# Reading a nanobody interface on ComFB

The target is competence protein ComFB from unclassified Spirochaetota.

Target sequence: MGLEDKYDLEKLRNRTMELVLKKIEKLMEERDDFCKCENCILDLVAYTLNHVKPFYMTSLLGPLDGGKKEKRIELEIDLAIKGGLKRIKEHPHHEDNKNISKYD

Starting nanobody, numbered sequentially along the chain: QWQLVESGGGLVQAGGSLRLSCTASGFTGEPILMGWYRQTAGNEREWVAFILELGTAGYADSVKGRFTISRDNAKNTVYLQMNSLKPEDTAVYYCAATQVILRSGPYQVVRYWGQGTPVTVSS

Predicted complex (target, then binder):
Amino acid sequence: MGLEDKYDLEKLRNRTMELVLKKIEKLMEERDDFCKCENCILDLVAYTLNHVKPFYMTSLLGPLDGGKKEKRIELEIDLAIKGGLKRIKEHPHHEDNKNISKYD
Amino acid sequence: QWQLVESGGGLVQAGGSLRLSCTASGFTGEPILMGWYRQTAGNEREWVAFILELGTAGYADSVKGRFTISRDNAKNTVYLQMNSLKPEDTAVYYCAATQVILRSGPYQVVRYWGQGTPVTVSS
């Protein structure tokens, strides 16, 4: 029985992951120049997450630094997304329909 | 312990409609997406549709315009509305939940599967 069985881990938030997912979802709505199949989207998410630092927090009120840390993370995310879009363009994953690629 | 329970499969005539449901429970964190796959005998599972937490969806070309995926986060339930069904849509349909986890090293993508619900479309 681990910590997740004893405590409400929903209160432990990975803010970087939340921002990445929101930005990629918005990108999917705004642009049509990349593949939006499940495997390509998962490749983009995983690449992006692995090129930015996680930021865990427990506050429901948000960061006390006026959002300064969050703005720096958003810049890193934008750069990581640019790299991820290039990667899925060069190494598309949509032919398989069934596989999740390994991510680094 | 987590579960994914599909329901709503059955027999339907070509041109008909069917609505599949998948209820998720027991997951420690929120899945980043949920989706549907289908499998015919002797073949690998084929992706059908996914939906992200905020409702953005993606579809396989073979089902675009006929299938609609939706999500009720309050019920932890994902639906697949299947319209204009064809005999080629006959398959066992599986719900899937995808999580991104950080164990050691890089983030890993992990997919969890339901037990499947059979759909038969007669000509």

All structures and binding effects here are model predictions, so experiments might tell a different story.

## CDR2 and the neighbouring loops

The first mutant combines F50L, L52Y and T56N in CDR2, which in this prediction render the binder far less sticky toward the target. In the starting design, which serves as the parent, all three positions lie against target M28. Binder F50 also reaches target E38 and I41, while T56 hydrogen-bonds to target E25 and E29. The mutant cannot be placed reliably on the target, and no one mutation can be blamed. The parent stays.

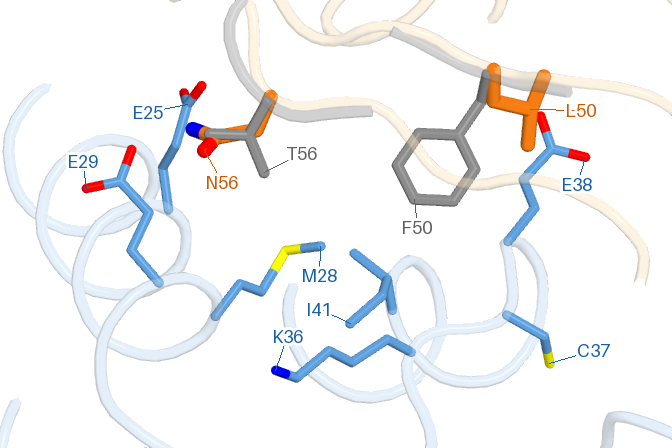
T56N and F50L overlaid on the parent's pose near target E25, M28, E29 and E38, with old side chains gray, new ones orange and target residues blue. In every panel, a dashed line is a polar contact in that particular model; a bond that most other predictions lack is treated as absent in the text.

There is reason to expect that T28Q in CDR1 and L52I in CDR2 together make binding much weaker. Binder T28 has no stable contact with the target, whereas L52 rests on target E25 and M28. Suspicion therefore falls on L52I, although this pair, which yields no dependable bound structure, cannot prove it. Neither mutation is kept.

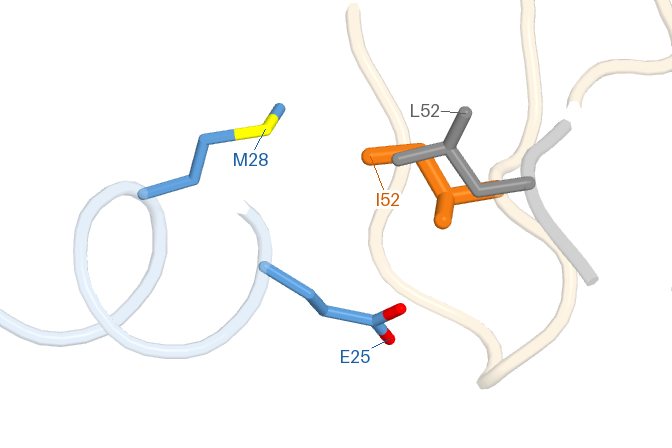
L52I beside target E25 and M28.

Per the model, I32V and L33A in CDR1, with V109I in CDR3, probably lower affinity sharply. In the parent, I32 meets target L21, L33 meets target E38 and L42, and V109 meets target I100 and Y103. Both CDR1 mutations remove nonpolar surface and might loosen the fit, but the mutant's placement is uncertain and the effects are entangled. The set is dropped.

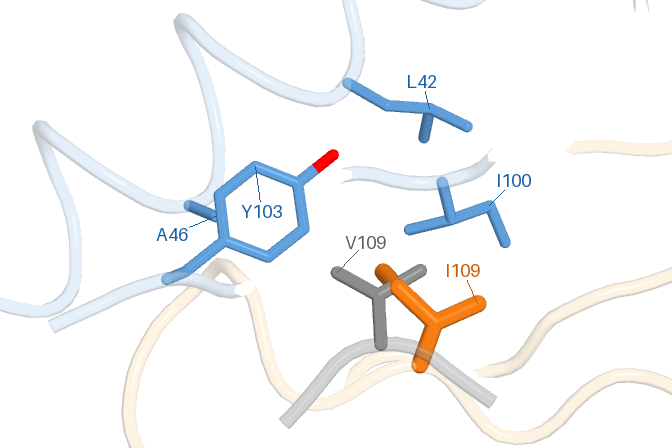
V109I on the parent's pose, among target L42, A46, I100 and Y103.

With G55R in CDR2 and V109W in CDR3, the target is predicted to be engaged far worse than by the parent. Binder G55 only grazes target E25, and V109 sits against target I100 and Y103. Both replacements are much bulkier, and losing glycine also restricts the backbone. Crowding or loop strain is plausible, though there is no trustworthy pose to check. The parent stands.

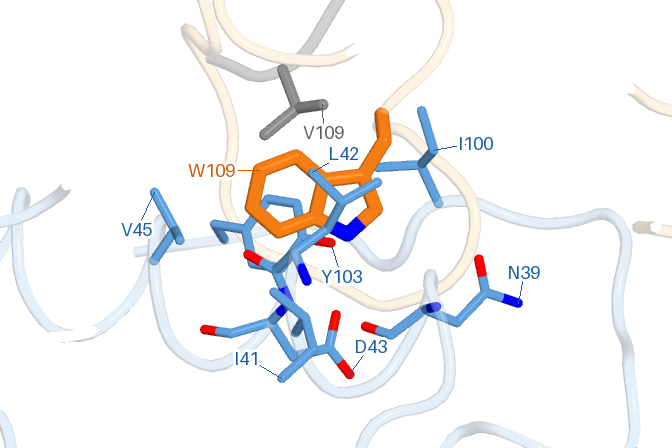
V109W superimposed on the parent's pose, near target L42, V45, I100 and Y103.

As computed, T28D in CDR1 and T56R in CDR2 leave the binder much less sticky, and both are discarded. Arginine might seem a natural partner for the target's acidic E25 and E29, but the compact T56 already hydrogen-bonds to both while touching target M28. A long side chain may be unable to reproduce that geometry. No clear binding mode emerges, and T28D could contribute despite lying outside the contacts.

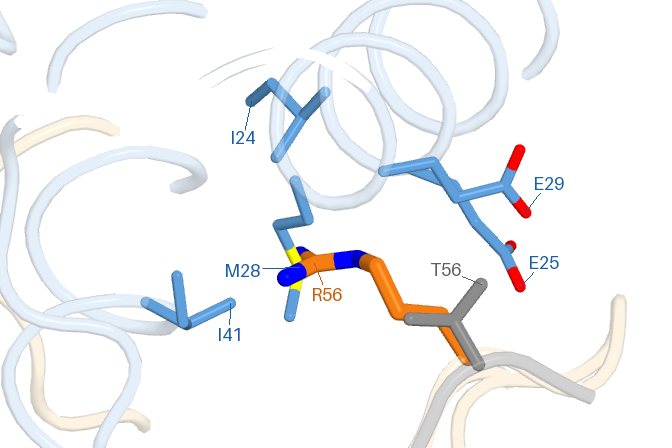
T56R on the parent's pose, with target E25, M28 and E29.

## Side-chain fit in CDR3 and CDR2

L102W, alone in CDR3, is expected to make binding weaker. The parent's leucine just brushes target P54 and Y56. Tryptophan offers more surface, but the model finds no convincing placement for this mutant, so the contacts leave the loss unexplained. The parent is retained.

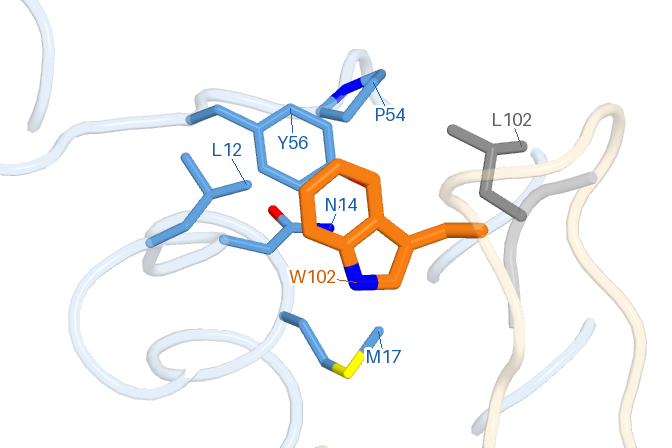
L102W overlaid on the parent's pose, near target N14, M17, P54 and Y56.

According to the model, G55H and T56E in CDR2 probably cut affinity severely. T56E replaces a hydroxyl that bonds to the target's glutamates E25 and E29 with a negative charge that could repel them. Histidine also adds bulk where there was no side chain. The complex is too uncertain to distinguish these explanations, and neither mutation goes forward.

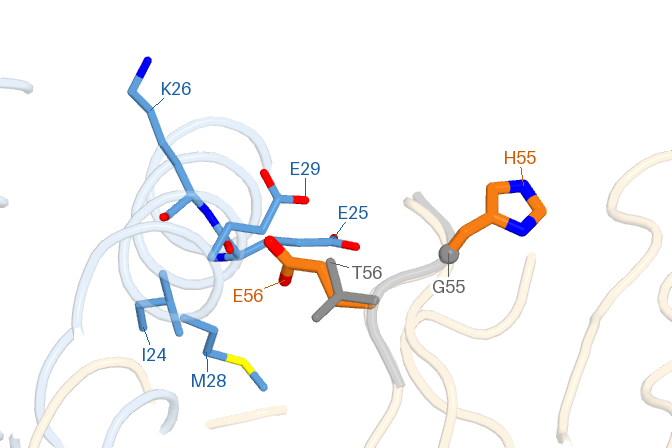
T56E and G55H on the parent's pose, facing target E25, K26, M28 and E29.

With only L52I in place, the modelled binder engages the target far worse than the parent does, so leucine stays. This CDR2 mutation is thus enough to account for the earlier loss with T28Q. Isoleucine is the same size as leucine but branches closer to the backbone. Although the mutant has no reliable pose, the likely lesson is that the site against target E25 and M28 is sensitive to shape.

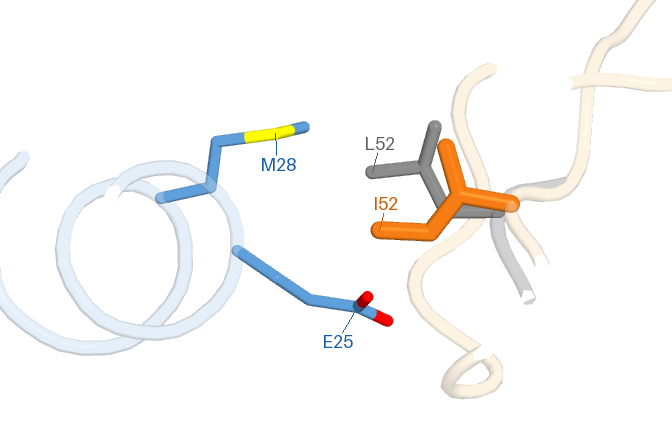
L52I laid onto the parent's pose beside target E25 and M28.

In this prediction, Y107F in CDR3 makes the binder far less sticky. Binder Y107 lies against target M17, L49 and N50 and hydrogen-bonds to target N14, with a backbone hydrogen bond to N50 as well. Phenylalanine lacks only the hydroxyl, suggesting that this group matters in this parent, perhaps through the bond to N14. The mutant's own contacts are unresolved, and it is set aside.

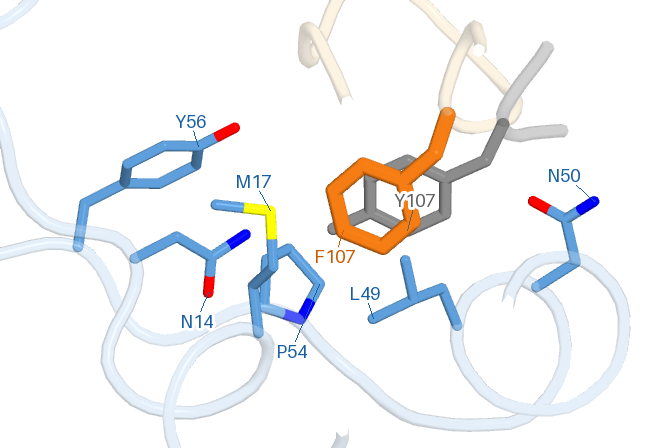
Y107F among target N14, M17, L49 and N50.

There is reason to expect much weaker binding from V100Y, also in CDR3. Valine nestles against target M17 and L49, a nonpolar patch that Y107 shares. A large ring with a polar tip may not fit there, though no dependable structure confirms a clash. Valine is kept.

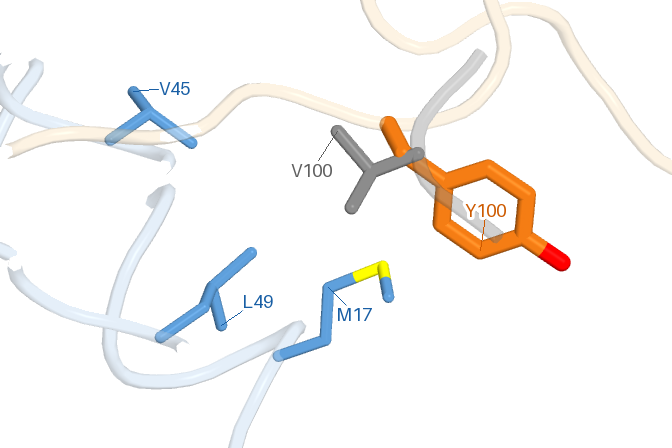
V100Y on the parent's pose, with target M17, V45 and L49.

Per the model, the CDR3 combination L102W, P106R and V109I probably boosts affinity. Where V109 touched target I100 and Y103, I109 keeps Y103 and reaches the target's helical L42 and A46, suitable partners for a longer aliphatic side chain. W102 has no lasting contact, and R106 trades proline's packing against target D104 for a glancing touch on target N50. Framework W47 gains a hydrogen bond to target E38.

The I109 packing is a tempting explanation, but it is not isolated. L102W fared worse alone and V109I appeared in a losing set, so context seems to matter. This triple mutant becomes the parent.

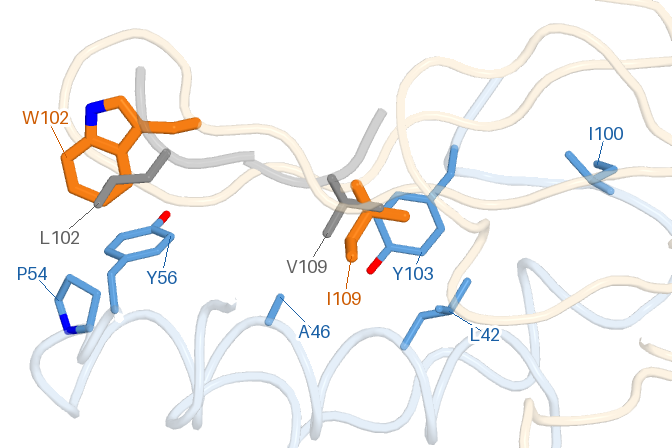
V109I and L102W with target L42, A46, P54, Y56, I100 and Y103.

## CDR2 along the target helix around E25

With E53L in CDR2, the target is predicted to be engaged better than by the parent. Both old and new side chains only skim target E25, so relief of repulsion between glutamates is a likelier reason than direct packing. Elsewhere, binder F50, L54 and W102 pick up target C37, K22 and R13, respectively. Y107 loses its hydrogen bond to target N14, which is evidently dispensable here. E53L is carried forward.

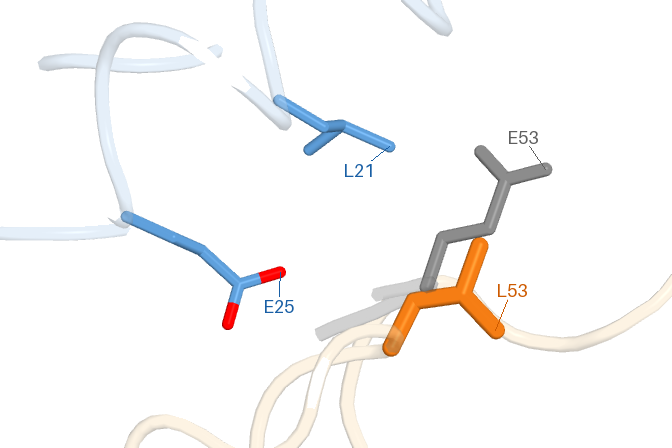
E53L near target L21 and E25.

In the calculation, L54F in CDR2 and T98N in CDR3 render the binder stickier. F54 preserves leucine's contacts with target K22 and E25, including the backbone hydrogen bond, and extends to target E18 and L21. A broad ring can cover both leucine and the carbon stems of charged residues on successive helical turns. N98 touches target L42, as threonine did.

Binder I32, L52 and L53 also gain target M17, I41 and L21, respectively, while W47 lets go of target C37 and E38. The contacts point toward F54, but credit belongs to the pair, and both enter the parent.

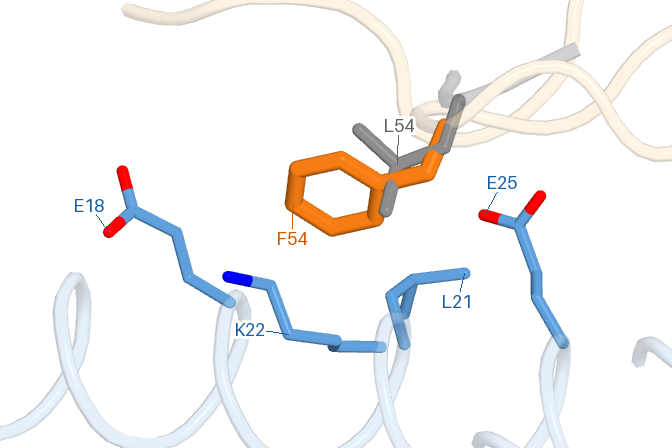
L54F alongside target E18, L21, K22 and E25.

F54I is expected to make binding weaker. Isoleucine holds on to target E25, backbone hydrogen bond included, but gives up target E18, L21 and K22, and neighbouring L53 also loses target L21. Renewed packing by binder W47 and F50 does not compensate. This single mutation supports the idea that the ring's reach along the helix is valuable, and F54 stays.

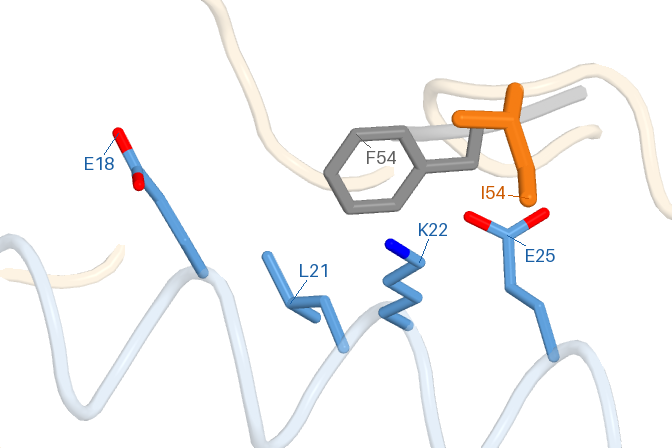
F54I with target E18, L21, K22 and E25.

The model suggests that F54N in CDR2, with Y107F in CDR3, probably lowers affinity. N54 exchanges the ring's broad packing for a hydrogen bond to the backbone of target L21. F107 retains target L49 and N50 but loses the tyrosine's contact with target R13. The binder also shifts: L52 leaves target E25, M28 and I41, while W47 and F50 gain contacts around target C37. Either mutation could be responsible, and neither is adopted.

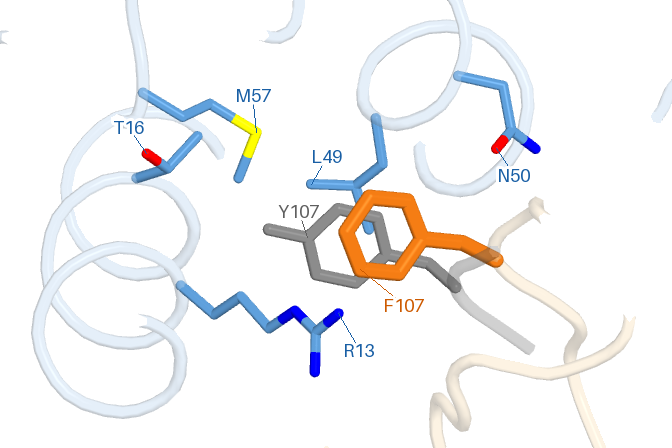
Y107F near target R13, T16, L49 and N50.

## Around target E38 and the CDR3 flank

With F50Y in CDR2, the modelled binder engages the target about as well as the parent. The ring still rests on target M28 and E38, and its new hydroxyl bonds to the backbone of target K36. That bond may merely repay the cost of taking polar groups out of water. The parent keeps F50.

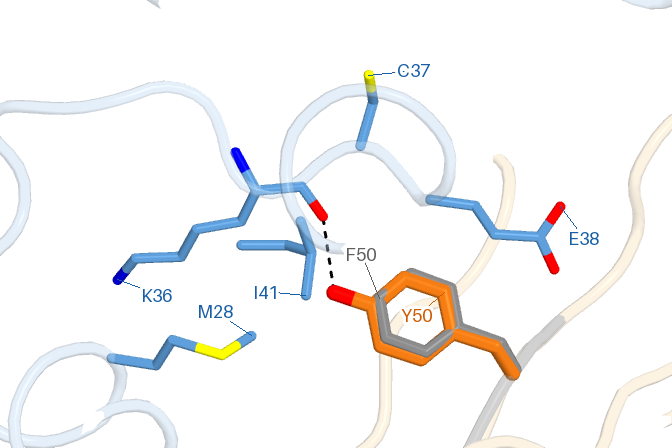
F50Y among target M28, K36, C37 and E38.

As predicted here, L33A in CDR1 leaves the binder about as sticky as before. Alanine scarcely reaches target E38 and L42, against which leucine packed. Binder Y37 loses its packing against target E38, and L53 its backbone hydrogen bond to target E25. However, W47 regains target C37 and E38, and F50 regains target I41, which may balance the losses. The parent is unchanged.

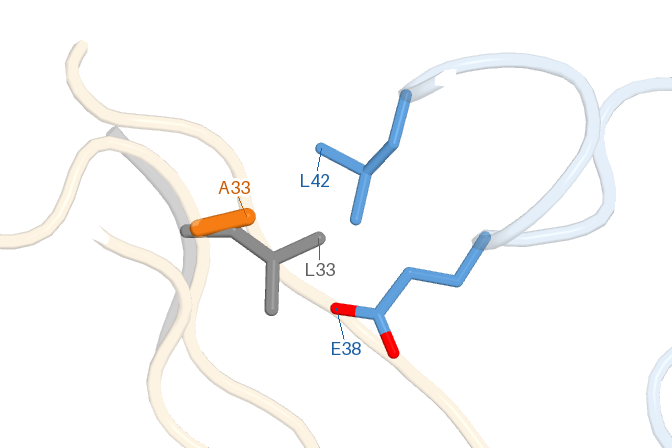
L33A beside target E38 and L42.

There is reason to expect that Q108E in CDR3 makes binding neither appreciably stronger nor weaker. Glutamine only brushes target Y103, and glutamate finds no steady partner. A position this peripheral can apparently absorb a new charge, and Q108 is retained.

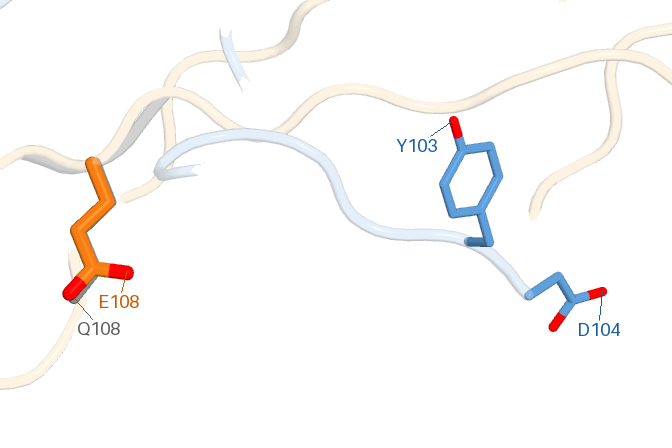
Q108E near target Y103 and D104.

Per the model, I32L and L33Y in CDR1, with Y107M in CDR3, probably reduce affinity greatly. They alter the branching against target M17 and L21, add bulk beside target E38 and L42, and remove the ring that meets target R13, L49 and N50. Without a credible bound pose, these effects cannot be separated. All three are dropped.

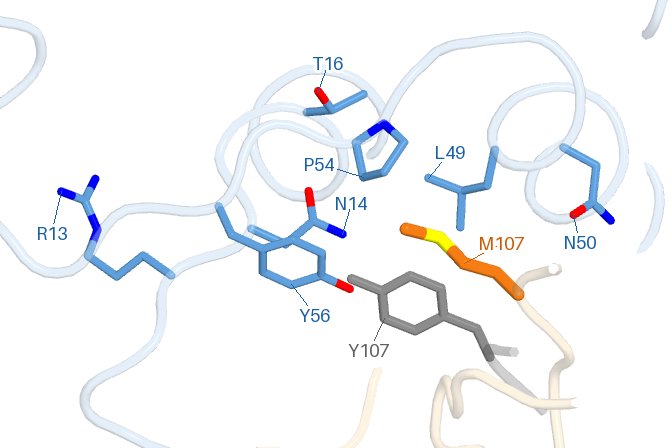
Y107M with target R13, N14, L49 and N50.

## The interface as a whole

The best design carries E53L, L54F, T98N, L102W, P106R and V109I. It is predicted to bind far better than the starting nanobody, and its interface is modelled with confidence.

Final sequence: QWQLVESGGGLVQAGGSLRLSCTASGFTGEPILMGWYRQTAGNEREWVAFILLFGTAGYADSVKGRFTISRDNAKNTVYLQMNSLKPEDTAVYYCAANQVIWRSGRYQIVRYWGQGTPVTVSS

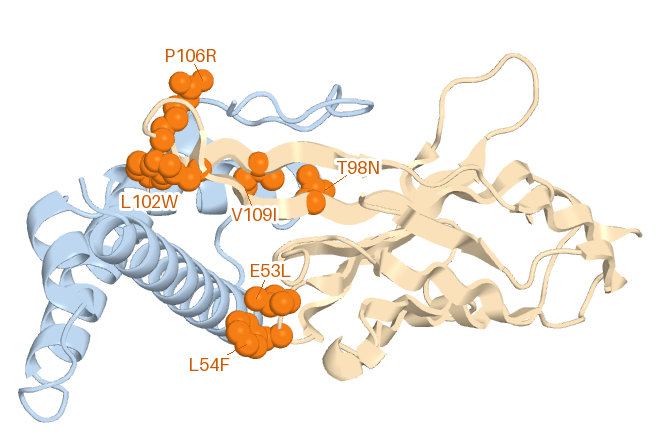
The final complex, with the target pale blue, the binder pale orange and side chains that differ from the start as orange spheres.

The predictions favor a largely nonpolar CDR2 along the target helix from E18 to M28. That means leucine at binder position 52, leucine over glutamate at 53, and phenylalanine's broad ring at 54. Small G55 and T56 complete this patch with hydrogen bonds to target E25.

In CDR3, they favor compact V100 against target M17 and L49, and tyrosine at 107 against target R13, L49 and N50. I109 covers target L42, V45 and A46, though it, N98, W102 and R106 are supported only in combinations. Binder Y37 and R111 offer polar partners to target E38, and binder E44 forms a salt bridge with target K98, but none of these was varied.

The model tolerates tyrosine at binder position 50, alanine at 33 and glutamate at 108, without gain. It argues against isoleucine at 52 or 54, tyrosine at 100 and replacing Y107. Every mutant that altered G55 or T56 also fared far worse, though each had more than one mutation, so both are best left alone.